The target is a Secretin/TonB short N-terminal domain-containing protein from Achromobacter.

Target sequence: MHLEPIRAGKGPARGHGRRWADWWILWGVCAALCWRAAAAQEPLLRVFDFDLPAQPLQSALEQYSNVTGSSVVYRAALAVGRRSAAVKGIYTPEAALRMLIEGSGLEAEYTAANAFILRTDARRDRAASASRRADTGRGAFYRSYYGVVQAGVRDALCRNPATRAGGYRAAVSFEVSPMGRVERARVLDSTGDRARDDEIVLALDQAVLDKAPPADLLQPFVMVIMPRSPEHDRGCPAH

Starting nanobody, numbered sequentially rather than by an antibody scheme: DVQLQASGGGSVQAGGSLRLSCVASQNILIRYVMGWYRQVPGSQRERVALILSTRTKYAGSVEGRFTISRDNAKNSIYLQMNNLKPEDSAVYYCRAIGAGDYWGQGTQVTVSS

The two are predicted to dock like this:
């Protein structure tokens, strides 16, 4: 008895040929879909149309935050007596912020995806620290602390139904005690609702941050709270 | 760390032309606003020209005379400067503006009457 060799033209071998062709088609489709998905994960640059004149730095930063939906945290003393450069045209938010603070003696640094801090010009610090390398560790600590401030303030506002972020814009000033308590909060730029402004102050004055401020970090702080937008999810968790 | 190397400066008579080049040590041109700034001694640096993707912006004093361009394959930007005037005399710096902030060392441009 001679059955057809399993490898020489038996039905499975014929089916294997057609199944090999079907396998190639499935592989081609999967590769194309994966390639398209990978390409879709790299969107166009996020840009905004700026028309910001040279002006007092605080006003410029508020207008910048309004255009970009970004939060900026900085020591209030950094804005006193400083002016922005003009920024007119279509730029990324990172480039626009750096251009806005040109000539002001400041530089910007990221603390989160949509959040920046301002600090003194690295050129001046570099001149003073050309002989000192320990300042690298201090700079990293300050960057981490501004992140603690942003997270703690947002958390405090999200706990109170009257102050939940996402539906308003405000600028607030406050201090942080050596124990990590938020104190002396006040609204610098109103939400447009006096009752909500009062609730924000109450919520902030009861906030406790995860870390105490470094003793040499000048205060008060200024923080801009931005509303939710299609580009930025700044709201509180659902509940 | 990103380094920017500017070159192509020199001396030229009024009405002449120069072409500046700036080479970046890393591939950053796509995500950064690239630009040329200039500085006259005793003054702050001023923006001359910026480029992001295909969009360009010029200072009013140089518009129509200067052209910024880029070559992504060579990781370079250029400034073609035509119809040069004595007031264009300065040190020219290239800059990369984005997640970082990087400056070239500069190249001297001198335009004589």
């Amino acid at each position: 008895m001679h059955l057809e060799p399993i490898r020489a033209g038996k039905g499975p071998a014929r089916g294997h040929g057609r199944r090999w062709a079907d396998w190639w088609i499935l592989w081609g489709v999967c590769a194309a879909l994966c390639w398209r998905a990978a390409a879709a994960q790299e969107p166009l640059l996020r840009v905004f149309d700026f028309d910001l004149p040279a002006q007092p730095l605080q006003s410029a930063l508020e207008q910048y935050s309004n255009v970009t939906g970004s939060s900026v945290v900085y020591r209030a003393a950094l804005a006193v007596g400083r002016r922005s450069a003009a920024v007119k045209g279509i730029y990324t938010p990172e480039a626009a912020l750096r251009m806005l603070i040109e000539g002001s003696g400041l530089e910007a640094e990221y603390t989160a995806a949509n959040a920046f801090i301002l600090r003194t010009d690295a050129r001046r610090d570099r001149a003073a620290s050309a002989s000192r390398r320990a300042d690298t560790g201090r700079g990293a600590f300050y960057r981490s602390y501004y992140g603690v401030v942003q997270a703690g303030v947002r958390d405090a506002l999200c706990r109170n139904p009257a102050t939940r972020a996402g539906g308003y814009r405000a600028a607030v000033s406050f201090e942080v005690s050596p124990m990590g308590r938020v104190e002396r909060a006040r609204v610098l730029d109103s939400t447009g609702d006096r009752a909500r402004d009062d609730e924000i102050v109450l919520a902030l004055d009861q906030a406790v941050l995860d870390k105490a401020p470094p003793a040499d970090l000048l205060q008060p702080f200024v923080m801009v709270i931005m509303p939710r937008s299609p580009e930025h999810d700044r709201g509180c968790p659902a509940h | 760390d990103v380094q920017l190397q500017a070159s192509g400066g020199g001396s030229v008579q009024a009405g002449g032309s120069l072409r500046l080049s700036c080479v970046a040590s890393q591939n950053i041109l796509i995500r950064y606003v690239m630009g040329w700034y200039r500085q006259v001694p005793g003054s702050q640096r001023e923006r001359v020209a910026l480029i992001l993707s295909t969009r360009t912006k010029y200072a009013g004093s140089v518009e129509g005379r200067f052209t910024i361009s880029r070559d992504n394959a060579k990781n370079s930007i250029y400034l073609q400067m035509n119809n040069l005037k004595p007031e264009d005399s300065a040190v020219y710096y290239c800059r990369a503006i984005g997640a970082g902030d990087y400056w070239g060392q500069g190249t001297q441009v001198t335009v004589s009457s």

Every complex here is modelled, and every binding outcome is predicted rather than measured.

How does Arg31Asn + Asp101Tyr look for binding, given that the nanobody's Arg31 grazes target Leu45 and its Asp101 rests against target Arg98? Very poor: predicted binding deteriorates sharply, and no reliable complex emerges. Losing an acidic neighbor for Arg98 may hurt, though either edit could be responsible.

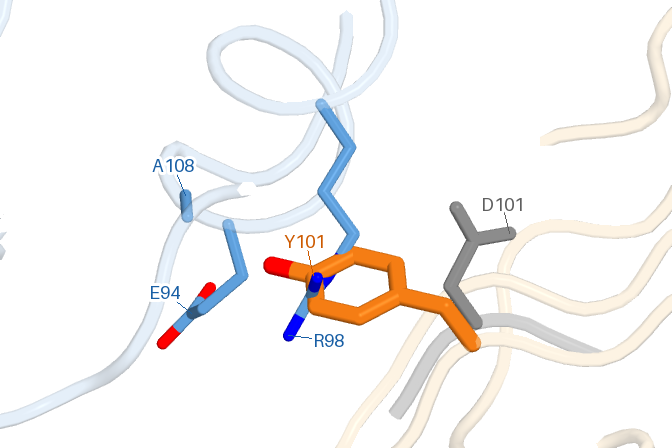
Asp101Tyr overlaid on the earlier pose, with the old side chain gray, the new one orange, and target Glu94, Arg98 and Ala108 blue. The close-ups each come from a single predicted structure, whose polar contacts are dashed; a bond that most other predictions lack is treated as absent in the text.

In CDR1, Val33 sits against target Tyr91 and Ala95, while Gly100 in CDR3 skims target Arg98. True or false: Val33Gln + Gly100Lys would favor binding? False; it is predicted to disfavor binding strongly, leaving the nanobody's placement uncertain. Glutamine may be too long and polar for valine's hydrophobic spot.

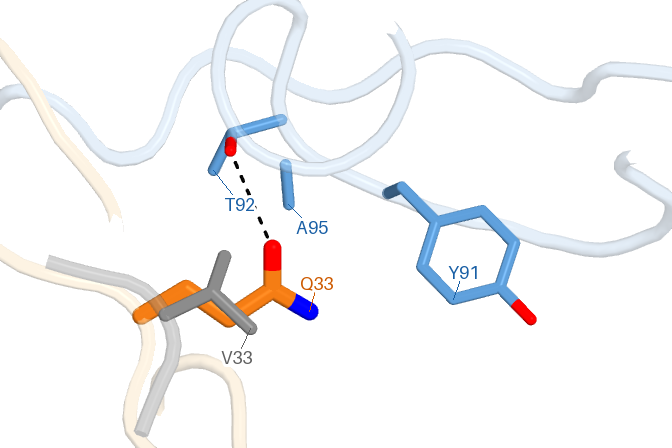
Val33Gln beside target Tyr91, Thr92 and Ala95.

Does Ile30Phe + Leu52Met gain or lose affinity, when Ile30 in CDR1 brushes target Leu45 and Leu52 in CDR2 leans on target Tyr91? It loses a great deal of predicted affinity. Both edits stay hydrophobic, which suggests a problem of shape, but there is no dependable pose to inspect.

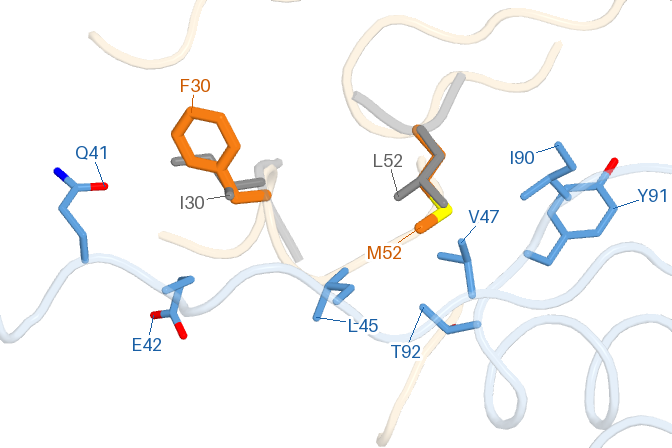
Leu52Met and Ile30Phe with target residues including Leu45, Val47, Ile90 and Tyr91.

The nanobody's Lys57 lightly touches target Lys88 and Tyr91, as its Gly100 does target Arg98. Is Lys57Leu + Gly100Ala likely to harm binding? Yes, the predicted harm is severe. No convincing complex forms, and such faint original contacts do not explain why.

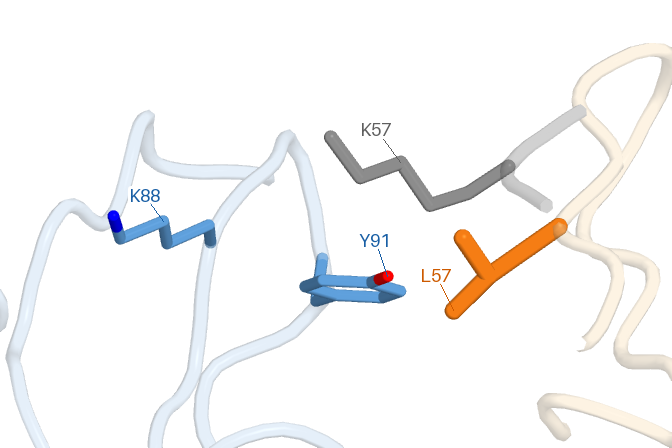
Lys57Leu near target Lys88 and Tyr91.

Ile97 in CDR3 nestles against Ala95, Arg98 and Met99 on a target helix. How does Ile97Leu look? Poor; predicted binding deteriorates and the pose becomes uncertain. Leucine is the same size but branches farther from the backbone, so this patch probably cares about shape as well as hydrophobicity.

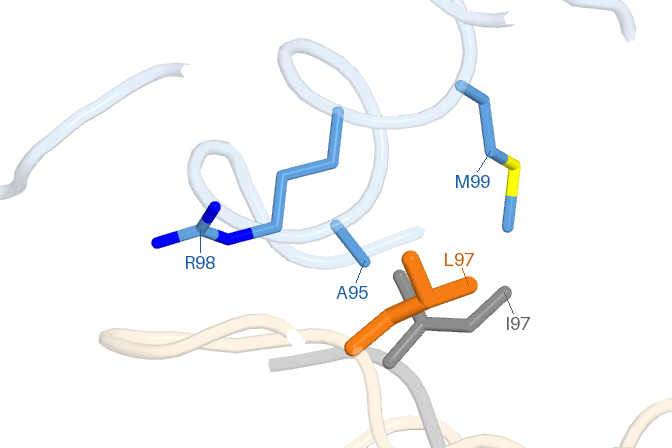
Ile97Leu with target Ala95, Arg98 and Met99.

True or false: Ile97Arg, at that same helix contact, would favor binding? False; modelled binding falls steeply, with no settled pose. The likely trouble is a long, positive side chain entering a largely nonpolar contact beside the target's own Arg98.

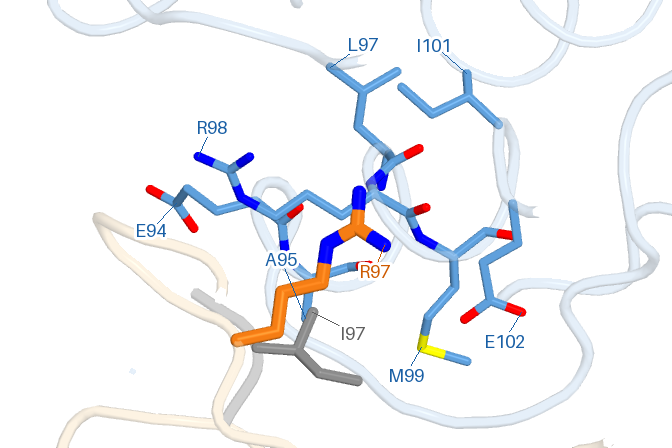
Ile97Arg on the earlier pose, among target residues including Glu94, Ala95, Arg98 and Met99.

Lys57Pro + Ile97His alters both the light touch on target Lys88 and Tyr91 and the helix contact. Does this candidate gain or lose affinity? It is predicted to lose heavily, and cannot be placed reliably. Histidine's polar ring probably substitutes badly for isoleucine, and proline may also distort CDR2.

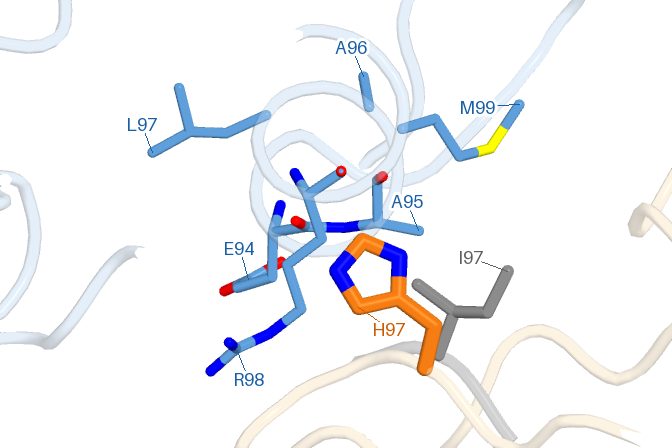
Ile97His on the earlier pose, beside the target stretch from Glu94 to Met99.

Is Gly100Asn likely to be harmful, replacing a glycine that only skims target Arg98? No, it is predicted to be beneficial, and becomes the running best. Asn100 still only skims Arg98, while the nanobody's Arg95 loses its packing against target Glu102 but keeps the salt bridge. These contacts do not explain the gain.

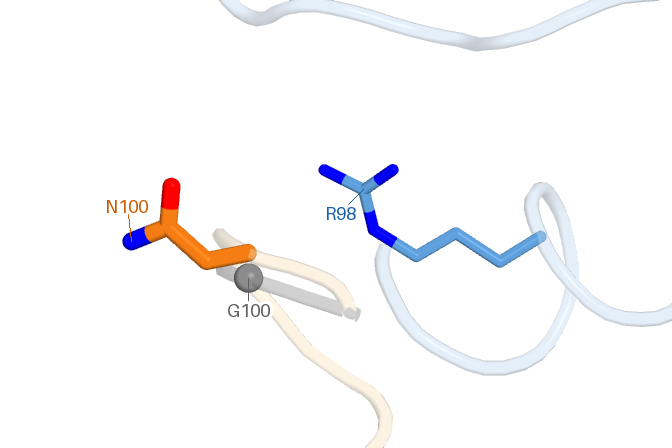
Gly100Asn next to target Arg98.

How does Ile30Val + Leu50Tyr look, with the nanobody's Ile30 brushing target Leu45 and its Leu50 pressed against target Tyr91? Very poor; computed binding drops far below the running best, without a trustworthy pose. Tyrosine may crowd the space leucine fills, although the pair does not isolate that effect.

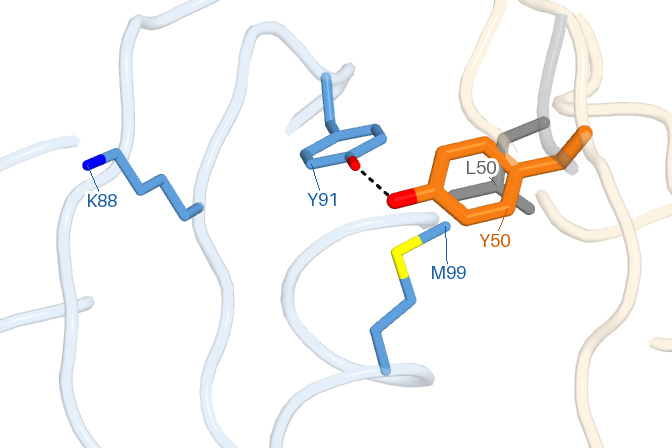
Leu50Tyr with target Lys88, Tyr91 and Met99.

In CDR3, Ile97 still meets target Ala95, Arg98 and Met99, and Asn100 grazes that arginine. True or false: Ile97Lys + Asn100Tyr would favor binding? False; the prediction is much worse, with no clear docking arrangement. Lysine plausibly shares arginine's problem at position 97, though tyrosine may contribute.

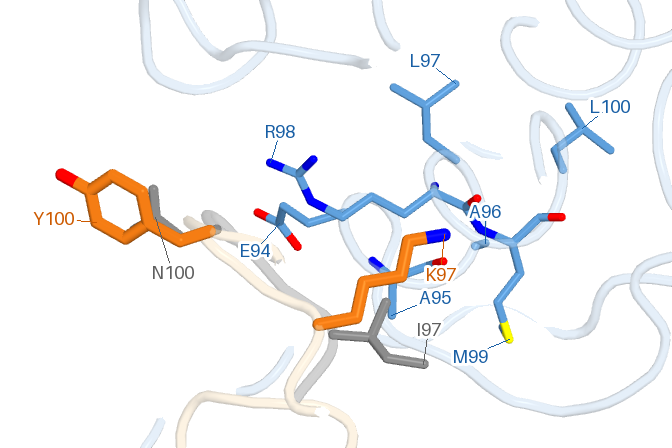
Ile97Lys and Asn100Tyr on the earlier pose, along target Glu94 to Leu100.

Does Val33Tyr + Ile97Val gain or lose affinity, given that both old residues contact target Ala95, and Ile97 also meets target Arg98 and Met99? It loses badly in the prediction, and its pose is unresolved. Enlarging one side chain while trimming the other could leave both a clash and a gap.

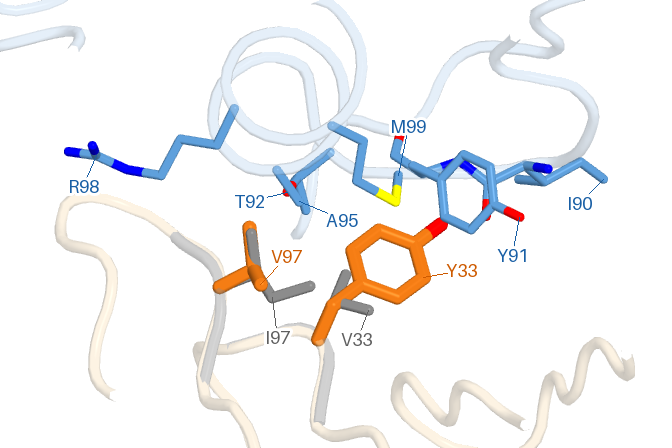
Val33Tyr and Ile97Val on the earlier pose, with target residues including Tyr91, Ala95, Arg98 and Met99.

The nanobody's Arg31 brushes target Leu45, and its Arg95 forms a salt bridge with target Glu102. Is Arg31Gln + Arg95Ser likely to be harmful? Yes, it is predicted to be very harmful, yielding no reliable complex. Serine cannot replace the charge pairing, making it the likelier culprit.

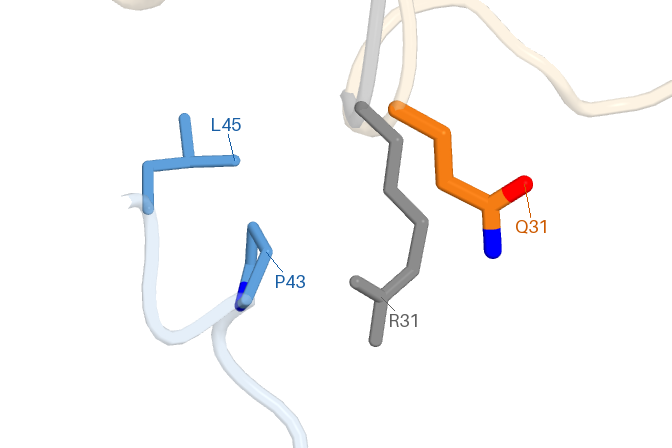
Arg31Gln on the earlier pose, near target Pro43 and Leu45.

The nanobody's Ile30 has only a glancing contact with target Leu45, while its Ala99 makes a backbone hydrogen bond to target Arg98. How does Ile30Ser + Ala99Ile look? Promising: predicted binding improves, and both edits join Gly100Asn in the running best. Ser30 still grazes Leu45. Ile99 keeps the hydrogen bond and now lies against target Tyr110, a hydrophobic contact that may explain the gain, though neither edit is tested alone. The improvement comes despite nanobody Arg45 approaching the similarly charged target Arg123.

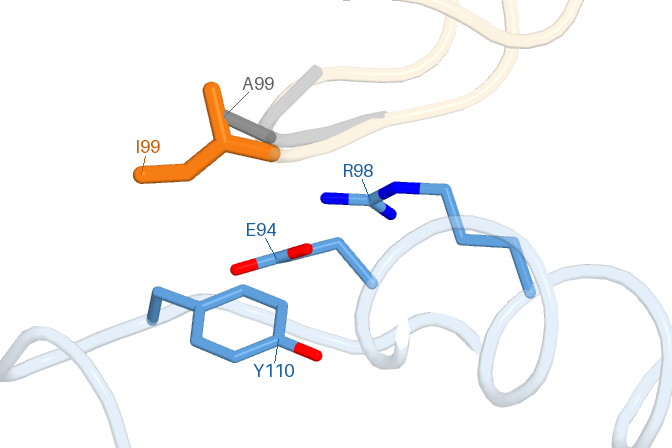
Ala99Ile with target Glu94, Arg98 and Tyr110.

In CDR2, Ser53 has no persistent target contact, and Lys57 just reaches target Lys88 and Tyr91. True or false: Ser53Asn + Lys57Asn would favor binding? True, in the prediction, and both edits are carried forward. The contacts stay much the same. Removing a positive charge near Lys88 might help, but the losing candidates with leucine or proline at 57 remove it too, so the cause remains unclear.

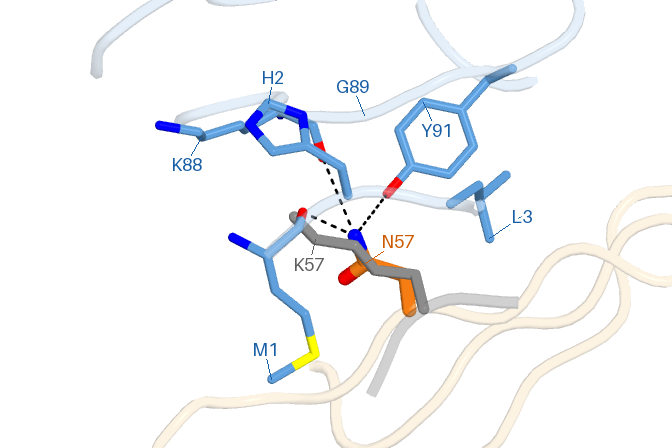
Lys57Asn with target residues including Lys88, Gly89 and Tyr91.

Does Arg31Lys gain or lose affinity, where the arginine makes only marginal contact with target Leu45? Neither; predicted affinity is roughly conserved, and the running best keeps Arg31. Lysine preserves both the charge and the light touch, probably leaving little to change.

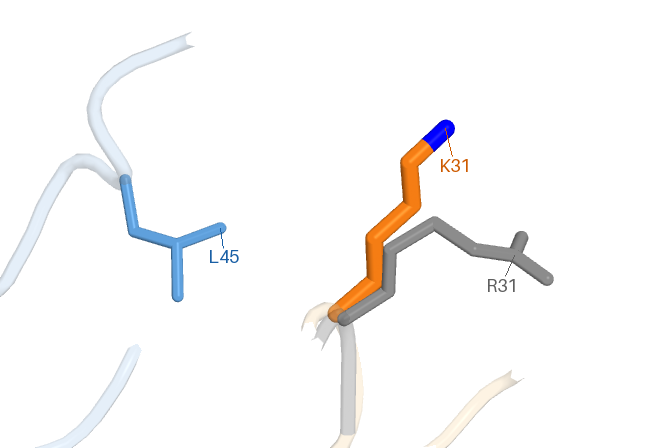
Arg31Lys beside target Leu45.

Is Tyr58Thr + Asn100Gln likely to be harmful, when the nanobody's Tyr58 has no lasting target contact and its Asn100 skims target Arg98? No, it is predicted to be about neutral, so the running best stands. Thr58 remains unengaged and Gln100 also skims Arg98, suggesting that the interface hardly notices.

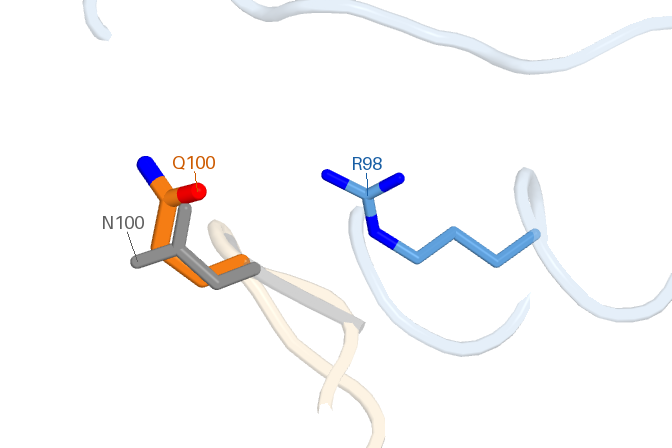
Asn100Gln beside target Arg98.

The best design overall carries Ile30Ser + Ser53Asn + Lys57Asn + Ala99Ile + Gly100Asn. It is predicted to bind far better than the start, with a confidently modelled interface.

Its sequence: DVQLQASGGGSVQAGGSLRLSCVASQNILSRYVMGWYRQVPGSQRERVALILNTRTNYAGSVEGRFTISRDNAKNSIYLQMNNLKPEDSAVYYCRAIGINDYWGQGTQVTVSS

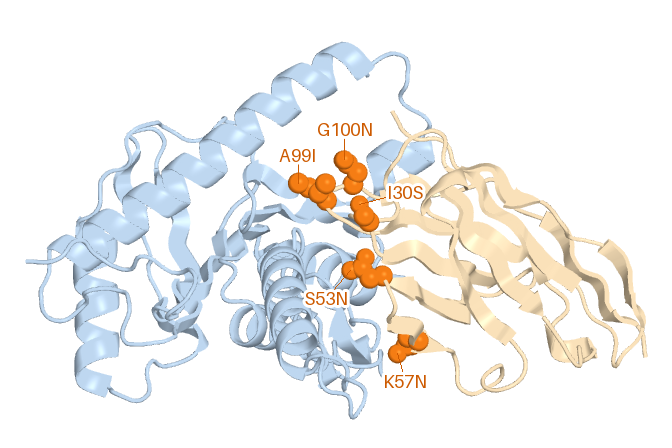
The whole final complex, with the target pale blue, the nanobody pale orange, and side chains that differ from the start as orange spheres.

The predictions favor a binder with closely fitted aliphatic side chains at its center: Val33 against target Tyr91 and Ala95, Leu50 against Tyr91, and Ile97 against target Ala95, Arg98 and Met99. Nearby, the binder's Arg55 rests on target Ile90.

Polar contacts complete the modelled interface. Target Glu102 takes a hydrogen bond from the binder's Tyr37 and salt bridges from its Arg47 and Arg95, with Arg47 also bonding to the backbone of target Ala86 and Met99. The framework residues Tyr37 and Arg47 are never edited, so their importance is inferred from structure alone. Target Arg98 meets the binder's Asp101 and its backbone at positions 98 and 99.

Around this core, the favored design puts a larger hydrophobe at binder position 99 to reach target Tyr110, an amide at 100, and small, neutral polar residues at 30, 53 and 57. Of these gains, only Gly100Asn is isolated. The predictions argue most directly against replacing Ile97, even with leucine. Paired edits also caution against adding bulk at binder positions 33 or 50, or removing the charges at 95 and 101.